# Designing a Binder for an Acetyltransferase Surface: Side Chains and Their Consequences

The surface covered by this binder is a mixed one. A target helix offers a strip of small and aromatic side chains, with glutamines along it. Beside it lies an arginine-rich loop leading into a second helix, and at the far edge sits a loop carrying acidic residues. A binder therefore has to satisfy greasy, polar and charged neighbors at once.

The target is a GCN5-related N-acetyltransferase from Roseiflexus, possibly one domain of a longer protein. Enzymes of this family typically transfer an acetyl group from acetyl-coenzyme A. The binder is a 64-residue miniprotein. All structures and binding effects described here were computed by a structure prediction model; none was measured in a laboratory.

Target sequence: MEIRVATAADAQALAWLNATFNGVQMSPQRMAEQLARCSGIESALIAYHGDDAIGFACLRLIPWLCYDVMYAELTELFVVEAFRRRGVASALVARAERMARAAGATELRILTGRDNVAAQAFYQALGYEDEDEMLMIRHL

Starting binder sequence: MDELLKQFNKYRAVANKSEGDSLFVLKEHREDPDDFLLVEVDDGMGIEDAQQLTRAEAEAWVAQ

In silico complex, binder last:
């Protein structure tokens, strides 16, 4: 298994992984455009087994106006079903944590559903703590 | 197991371990200091097991 920071060369693989995970259809060309738009803001980590893309994670790293540390958020984490139970998800998270730490973040934030106890247990087993903050939204 | 997972958020995480491809979190009940939940999750975010422990059992697990 190999994990690397995705570039335009990975756009086809990322588009496929994203469609599989999120149901969002995007051409490889559109994905490459999104990677360019997100340069310096959000990175994708992609895991390969040989030539096969088997998982990805997205890491958002941005300055905070009011704090002298970087804001870091893991915004996506997905491993194809056939490659689960092999440490792929843990390795993707560990790489994102190293990148966040190197960039000057002191924490890595994750948003997951209240009823998604499997994801909650996974992150808690990696040392993540639940927060008392609530996500509130308004449809525009 | 399913009944215990309905109570998952009444517990807070207090310890974790990894063994091979299995991950474990030990959770303490927010109101009952003698009630713990031990959850085994695989690295594919599947819950393999959930069991209730006493404080003595939880302390023994941490010490392993």
């Amino acid at each position: 298994m190999e994990i690397r920071v995705a570039t335009a060369a990975d756009a086809q693989a990322l588009a496929w992984l994203n469609a599989t995970f999120n149901g969002v259809q995007m051409s490889p060309q559109r994905m490459a455009e999104q990677l360019a738009r997100c340069s310096g803001i959000e990175s994708a980590l992609i895991a390969y087994h040989g030539d096969d893309a088997i998982g990805f994670a997205c890491l958002r790293l941005i300055p905070w106006l009011c704090y002298d540390v970087m804001y870091a958020e893991l915004t996506e984490l997905f491993v194809v079903e056939a490659f689960r139970r092999r440490g792929v998800a843990s390795a993707l998270v560990a790489r994102a944590e190293r990148m966040a730490r190197a960039a000057g973040a002191t924490e890595l934030r994750i948003l997951t559903g209240r009823d998604n106890v499997a994801a909650q247990a996974f992150y808690q087993a990696l040392g993540y703590e639940d927060e008392d903050e609530m996500l509130m939204i308004r449809h525009l | 197991m399913d009944e215990l997972l309905k109570q998952f958020n009444k517990y807070r995480a207090v310890a974790n371990k990894s063994e091979g491809d299995s991950l474990f979190v030990l959770k303490e009940h927010r109101e009952d200091p003698d009630d713990f939940l031990l959850v085994e999750v695989d690295d594919g975010m599947g819950i393999e097991d959930a069991q209730q422990l006493t404080r003595a059992e939880a302390e023994a697990w941490v010490a392993q």

In the starting model, the binder's Phe8, Val41, Met45 and Ile47 covered the nonpolar parts of the target helix from Val117 to Leu126. The binder's Asp42 and Glu48 paired with target Arg85, and its Arg30 paired with target Asp130. The binder's Asp43 hydrogen-bonded to the target backbone from Gly87 to Ser90. This was the first reference. Each step below was compared with the reference of the moment, which changed only when a variant was predicted to be better.

## Step 1: Asn9 to His

Asn9 sits in the binder's first helix, where it lightly touched target Arg114 and Gln120. The replacement brought in a larger, aromatic ring.

The predicted effect of Asn9 to His on binding was unfavorable, and the reference stayed as it was. His9 made no lasting contact with the target. Nearby, the binder's Phe8 kept Val117 but lost Gln120, Ala121 and Gln124. The bulkier ring may have disturbed its neighbor's fit.

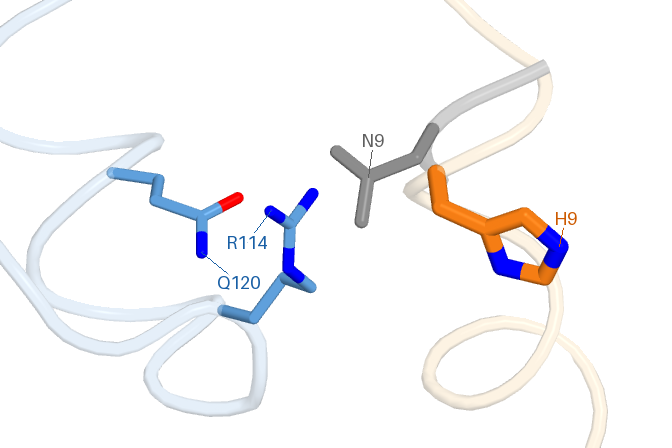
Close-up of Asn9 to His, with the old side chain in gray, the new one in orange, and the target's Arg114 and Gln120 in blue. Only one of the repeated predictions is pictured each time, with dashes for its possible hydrogen bonds; the discussion ignores those that don't recur across predictions.

## Step 2: Leu5 to Gln and Phe8 to Val

Both residues lie in the first helix. Leu5 only grazed target Val117, while Phe8 lay against Val117, Gln120, Ala121 and Gln124.

Binding was evaluated computationally for this pair, which was predicted to hurt it severely. The reference was retained. The model gave no reliable placement, so new contacts cannot be read. Both replacements reduced nonpolar surface, a likely reason for the loss, though the pair cannot be separated.

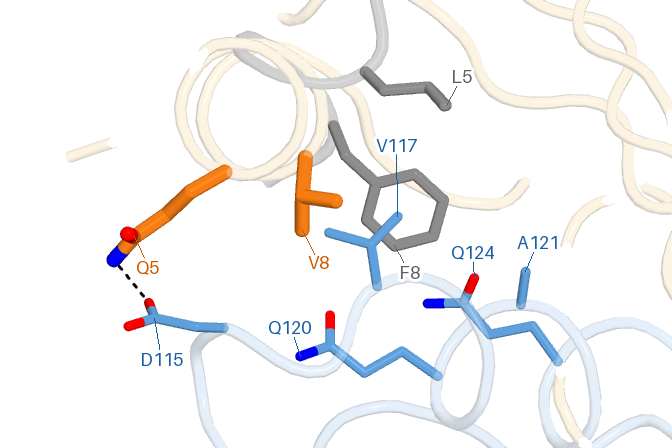
Close-up of Phe8 to Val and Leu5 to Gln, with the target's Asp115, Val117, Gln120, Ala121 and Gln124.

## Step 3: Asn9 to Leu and Gly44 to Gln

Asn9 again started from light contact with target Arg114 and Gln120. Gly44, in a binder loop, passed close to target Arg84 and Arg85 without a side chain of its own.

Predicted target engagement with Asn9 to Leu and Gly44 to Gln was greatly reduced relative to the reference, which was kept. No trustworthy pose emerged. Leucine gave up the polarity of asparagine, and glutamine added bulk where there had been none; either change could have contributed.

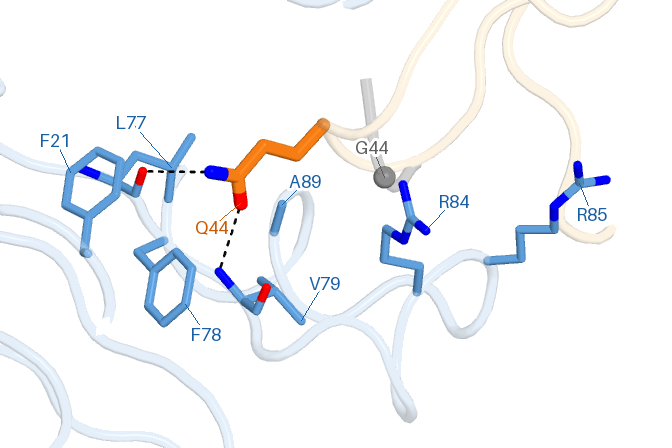
Close-up of Gly44 to Gln, with the target's Phe21, Leu77, Phe78, Val79, Arg84, Arg85 and Ala89.

## Step 4: Leu23 to Ile

Leu23, on the binder's second strand, rested against target Phe122 and Leu126. Isoleucine is just as greasy and about the same size, but branches closer to the backbone.

Modeling suggested that Leu23 to Ile, versus the reference, loosened binding to the target. The design was not carried forward. The binding pose became uncertain, leaving no contacts to explain the result. Since hydrophobicity was preserved, side-chain shape is the likelier issue.

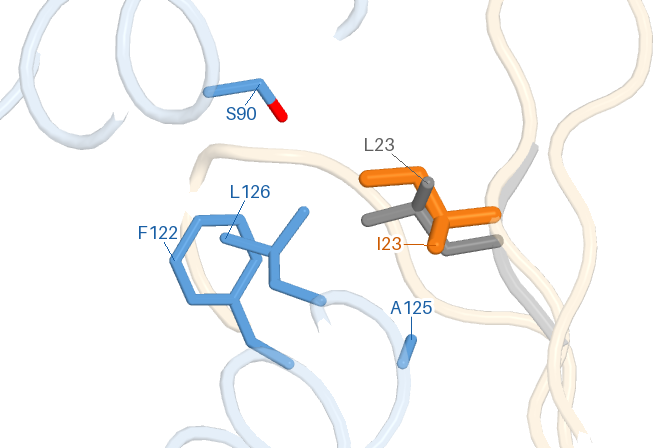
Close-up of Leu23 to Ile, with the target's Ser90, Phe122, Ala125 and Leu126.

## Step 5: Val25 to Ala

Val25, also on the second strand, touched target Gln124 and Ala125. Alanine trimmed it to a smaller nonpolar side chain.

For Val25 to Ala, the predicted effect on binding was favorable, and this design became the reference. Ala25 still met Gln124 and Ala125. Elsewhere, the binder's Asn9 side chain gained a hydrogen bond to the backbone of target Arg114, Lys27 settled against Gln124, and Ile47 reached Ala121. The smaller side chain may have allowed a closer overall fit.

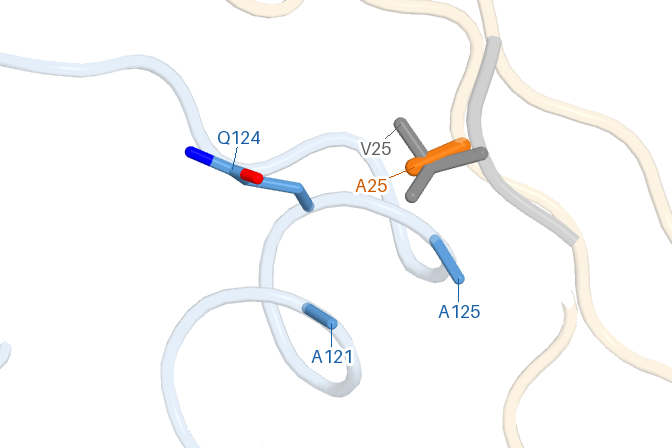
Close-up of Val25 to Ala, with the target's Ala121, Gln124 and Ala125.

## Step 6: Asn16 to His and Glu48 to His

Asn16, on the binder's first strand, touched target Ala125. Glu48, on the fourth strand, formed a salt bridge with target Arg85.

Computed binding was evaluated for the two replacements together, which were predicted to help. Both were carried forward into a new reference. His16 spread across Ala125, Leu126 and Gly127, while His48 merely brushed Arg85. The binder's Met45 gained Ala118 and lost Leu77. The larger ring at 16 plausibly compensated for the missing salt bridge, but the two contributions were not isolated.

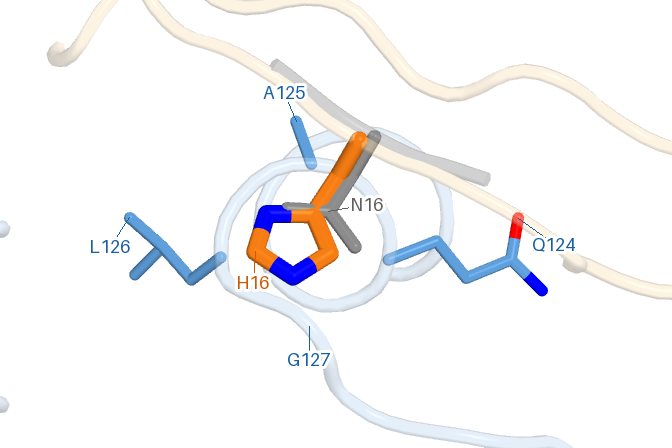
Close-up of Asn16 to His, with the target's Gln124, Ala125, Leu126 and Gly127.

## Step 7: Lys17 to Arg and Asp42 to Ser

Lys17, on the first strand, skimmed target Ala125. Asp42, in a loop, both touched target Arg85 and formed a salt bridge with it.

Target engagement was predicted to be far weaker than in the reference, which remained in place. Arg17 held no lasting contact. Ser42 stayed against Arg85 without the salt bridge, and although the binder's Asp43 gained a backbone-to-backbone hydrogen bond with Arg85, Met45 lost Ala118 and Tyr123. Losing the negative charge at 42 is a plausible cause, though Lys17 changed too.

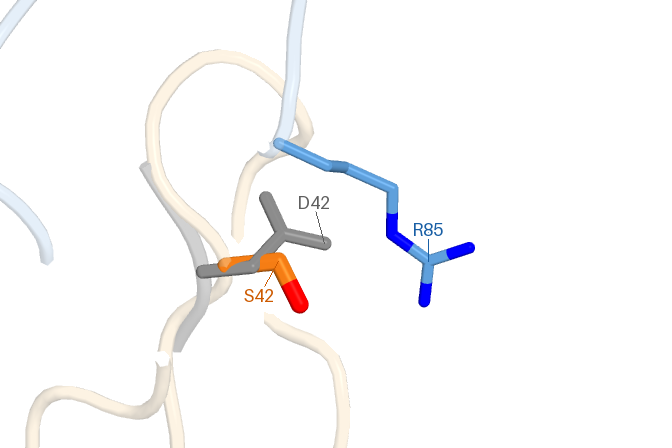
Close-up of Asp42 to Ser, with the target's Arg85.

## Step 8: Asn9 to Ser

In the current reference, the Asn9 side chain hydrogen-bonded to the backbone of target Arg114. Serine kept a polar group on a shorter side chain.

The modeled complex suggested that Asn9 to Ser, versus the reference, loosened binding considerably, so the reference did not change. Ser9 made no stable contact with the target, and Phe8 lost Gln120 and Gln124. Serine was probably too short to replace asparagine's interaction.

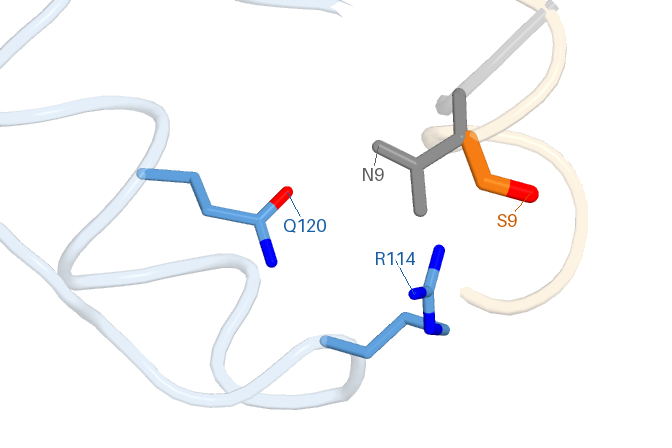
Close-up of Asn9 to Ser, with the target's Arg114 and Gln120.

## Step 9: Lys17 to Val and Met45 to Phe

Lys17 still skimmed target Ala125. Met45, in a loop, filled space against target Ala118, Ala119, Phe122 and Tyr123.

The predicted effect of this pair on binding was strongly unfavorable, and neither replacement was kept. Val17 remained at the edge of Ala125. Phe45 touched Leu77, Ala118 and Phe122, but no longer Ala119 or Tyr123. A stiff aromatic ring may suit this site less well than flexible methionine, although Val17 could share the blame.

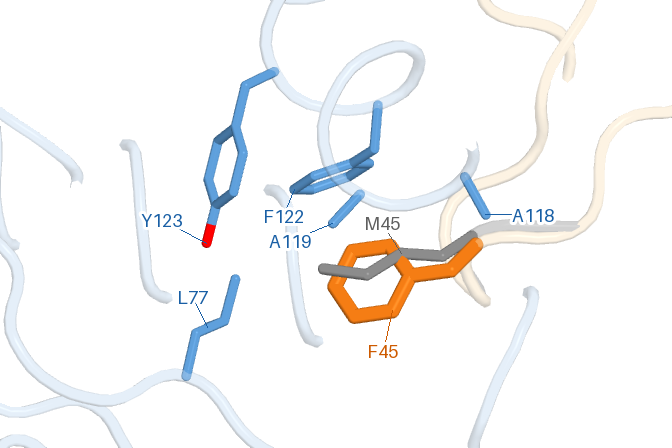
Close-up of Met45 to Phe, with the target's Leu77, Ala118, Ala119, Phe122 and Tyr123.

## Step 10: His16 to Tyr and Asp43 to Asn

His16 covered target Ala125, Leu126 and Gly127. The Asp43 side chain hydrogen-bonded to the backbone of target Gly87, Val88, Ala89 and Ser90, and also to the Ser90 side chain.

Binding was assessed by prediction for the pair, which was expected to hurt it badly. The reference stood. No dependable pose remained. Asparagine is similar in size to aspartate but lacks its negative charge, which may matter at this hydrogen-bonding site; the tyrosine's share is unknown.

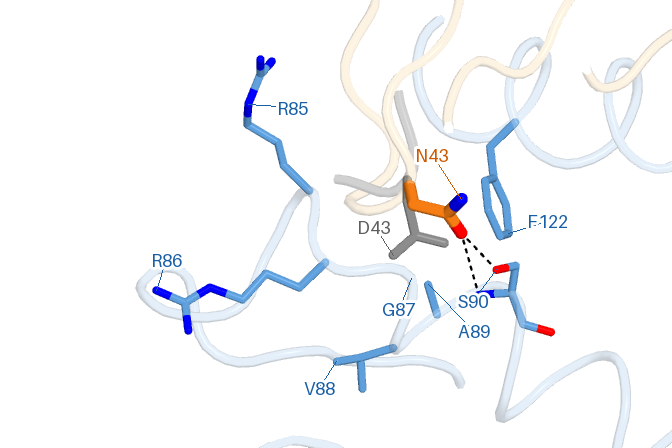
Close-up of Asp43 to Asn, with the target's Arg85, Arg86, Gly87, Val88, Ala89, Ser90 and Phe122.

## Step 11: Ala25 to Val and Gly46 to Thr

This step restored valine at 25, where alanine touched target Gln124 and Ala125. It also gave loop residue Gly46, which had no steady target contact, a polar side chain.

Predicted target engagement was comparable to the reference, so neither replacement was adopted. Val25 kept both contacts, and Thr46 hydrogen-bonded to target Arg85. Against that, His16 lost Leu126 and Lys27 lost its packing against Gln124. These gains and losses may have balanced, but the pair does not reveal either replacement's own effect.

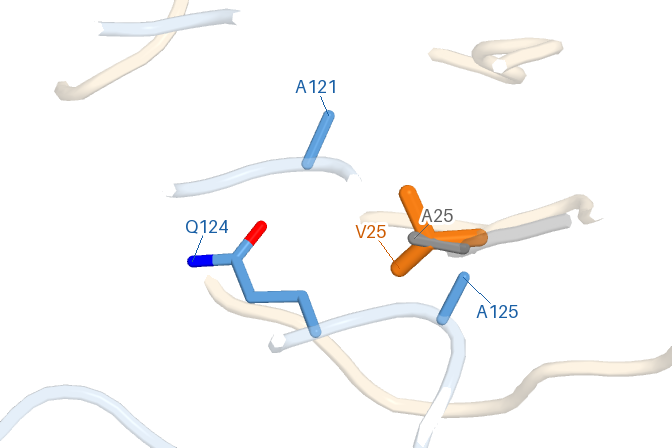
Close-up of Ala25 to Val, with the target's Ala121, Gln124 and Ala125.

## Step 12: Ile47 to Gln

Ile47, in a binder loop, nestled among target Val117, Ala118 and Ala121. Glutamine is similar in length but polar.

Modeling suggested that Ile47 to Gln, versus the reference, greatly loosened binding to the target. Ile47 was retained. The predicted placement was too uncertain to yield contacts. A polar side chain among three nonpolar neighbors is a likely cause.

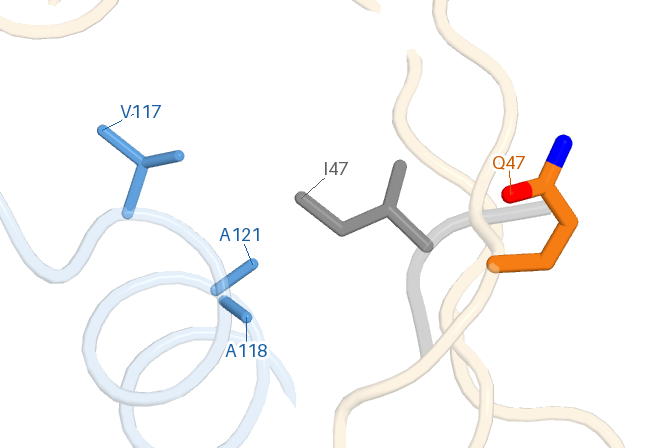
Close-up of Ile47 to Gln, with the variant laid onto the earlier design's pose and the target's Val117, Ala118 and Ala121 shown.

## Step 13: Tyr11 to Phe and His16 to Tyr

Tyr11, on the first strand, came near target Asp130. His16 covered Ala125, Leu126 and Gly127.

The predicted effect of the pair on binding was unfavorable, and the reference was unchanged. Phe11 still hovered near Asp130, and Tyr16 touched the same three residues as His16. The contacts therefore do not explain the decline, and the two replacements cannot be told apart.

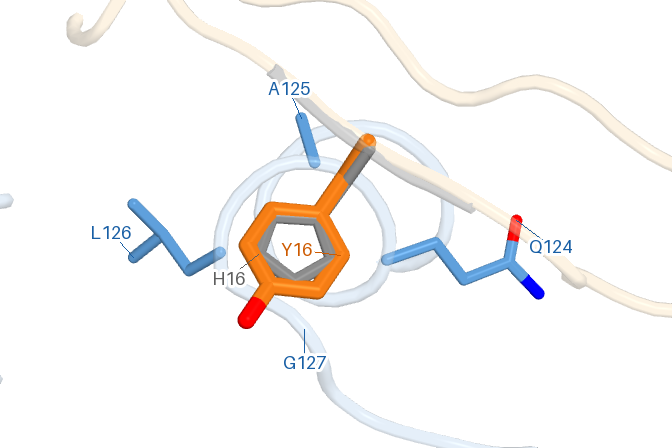
Close-up of His16 to Tyr, with the target's Gln124, Ala125, Leu126 and Gly127.

## Step 14: Ala13 to Leu and Asp42 to Glu

Ala13, on the first strand, touched target Gln124. Asp42 held its salt bridge with target Arg85. One replacement added nonpolar bulk; the other kept the charge on a longer side chain.

Binding was evaluated in the model for both together, which were predicted to hurt it greatly. The reference was kept. Leu13 touched Gln124 and Gly127. Glu42 stayed against Arg85 but lost the salt bridge, and Met45 lost Ala118. The longer acid may fit less well here, but the bulkier Leu13 is an equally open explanation.

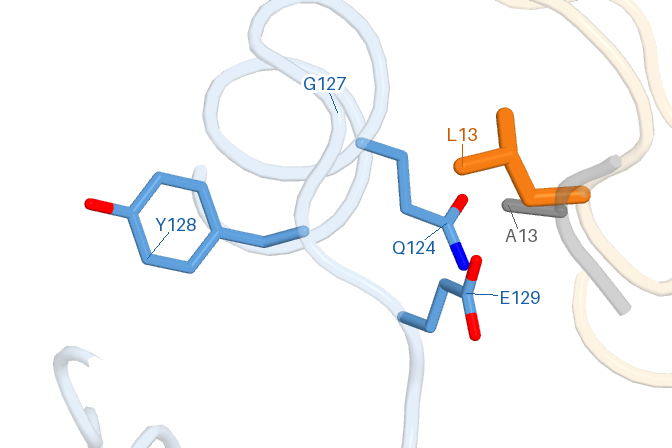
Close-up of Ala13 to Leu, with the target's Gln124, Gly127, Tyr128 and Glu129.

## Step 15: Tyr11 to His and Val41 to Tyr

Tyr11 lay near target Asp130. Val41, on the third strand, fitted against target Ala121 and Phe122.

Predicted target engagement was sharply reduced relative to the reference, and both original residues stayed. The model offered no secure pose. Tyrosine is much larger than valine and may have crowded the site, though the change at 11 prevents a firm assignment.

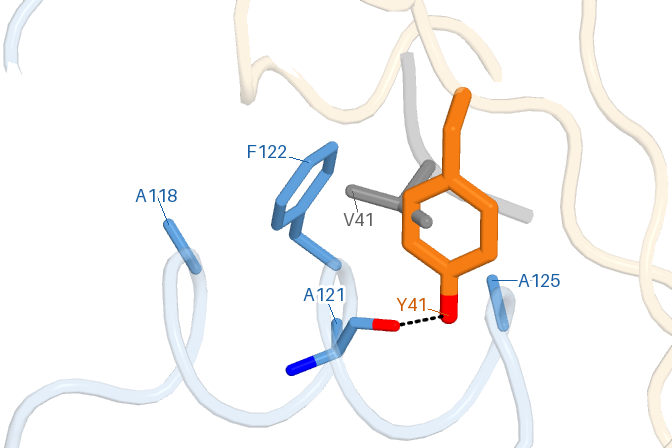
Close-up of Val41 to Tyr, with the target's Ala118, Ala121, Phe122 and Ala125.

## Step 16: Phe24 to Tyr and Gly46 to Thr

Phe24, on the second strand, passed close to target Ala125. Gly46 had no steady contact. The replacements added a hydroxyl group to the ring at 24 and a small polar side chain at 46.

The modeled complex suggested that this pair, versus the reference, tightened binding to the target, and both were carried forward. Tyr24 still only skirted Ala125, and Thr46 formed no steady contact. The direct contacts do not explain the gain, nor can it be assigned to one replacement.

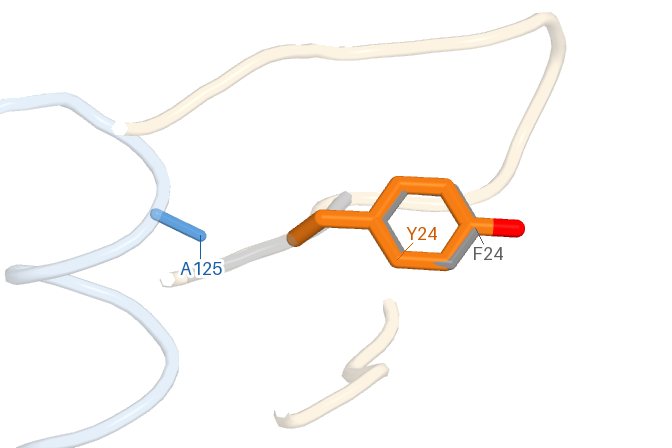
Close-up of Phe24 to Tyr, with the target's Ala125.

## The Final Design

The last reference was also the best design overall, predicted to bind far better than the start. It combined His16, Tyr24, Ala25, Thr46 and His48.

Final binder sequence: MDELLKQFNKYRAVAHKSEGDSLYALKEHREDPDDFLLVEVDDGMTIHDAQQLTRAEAEAWVAQ

Its interface was predicted with confidence. The His16 side chain also hydrogen-bonded to the backbone of target Ala125, and the binder's Arg30 formed salt bridges with target Asp130 and Asp132.

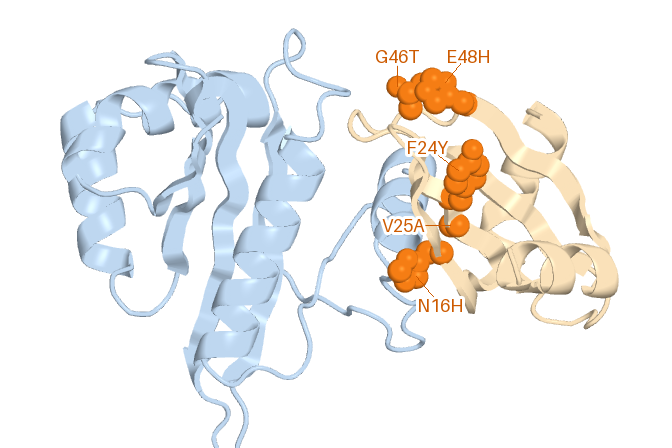
The whole final complex, with the target in pale blue, the binder in pale orange, and the side chains that differ from the start as orange spheres.

## What This Target Wants from a Binder

The predictions favor a nonpolar core against the target's Val117 to Leu126 helix, built from Phe8, Leu23, Val41, Met45 and Ile47. The clearest warnings came from single replacements: polar glutamine at 47 was strongly disfavored, and even isoleucine at 23 was disfavored. Changes at 8, 41 and 45 also accompanied large predicted losses, but always with a partner.

At position 9, the predictions favor asparagine, which can reach the backbone of target Arg114. Histidine and serine each failed to hold contact there when tested alone.

Near the target's arginine-rich loop, they favor acidic side chains at 42 and 43. Aspartate at 42 kept a salt bridge with Arg85 that neither serine nor glutamate preserved, and aspartate at 43 served the backbone from Gly87 to Ser90. Because every test at these two positions had a partner, this advice is provisional. Arg30 suits the acidic patch at Asp130 and Asp132, though it was never varied.

Along the edge near target Ala125, histidine at 16 looks promising, and both tyrosine variants fared worse, again in company. Alanine at 25 helped on its own, yet returning to valine alongside Thr46 made little difference, so a small nonpolar residue is the safer lesson than alanine alone. Tyr24 and Thr46 are worth keeping together until they are tested apart.

Above all, the predictions advise against placing polar groups in the nonpolar core, giving up well-placed charges, or assuming that a similar side chain will fit equally well.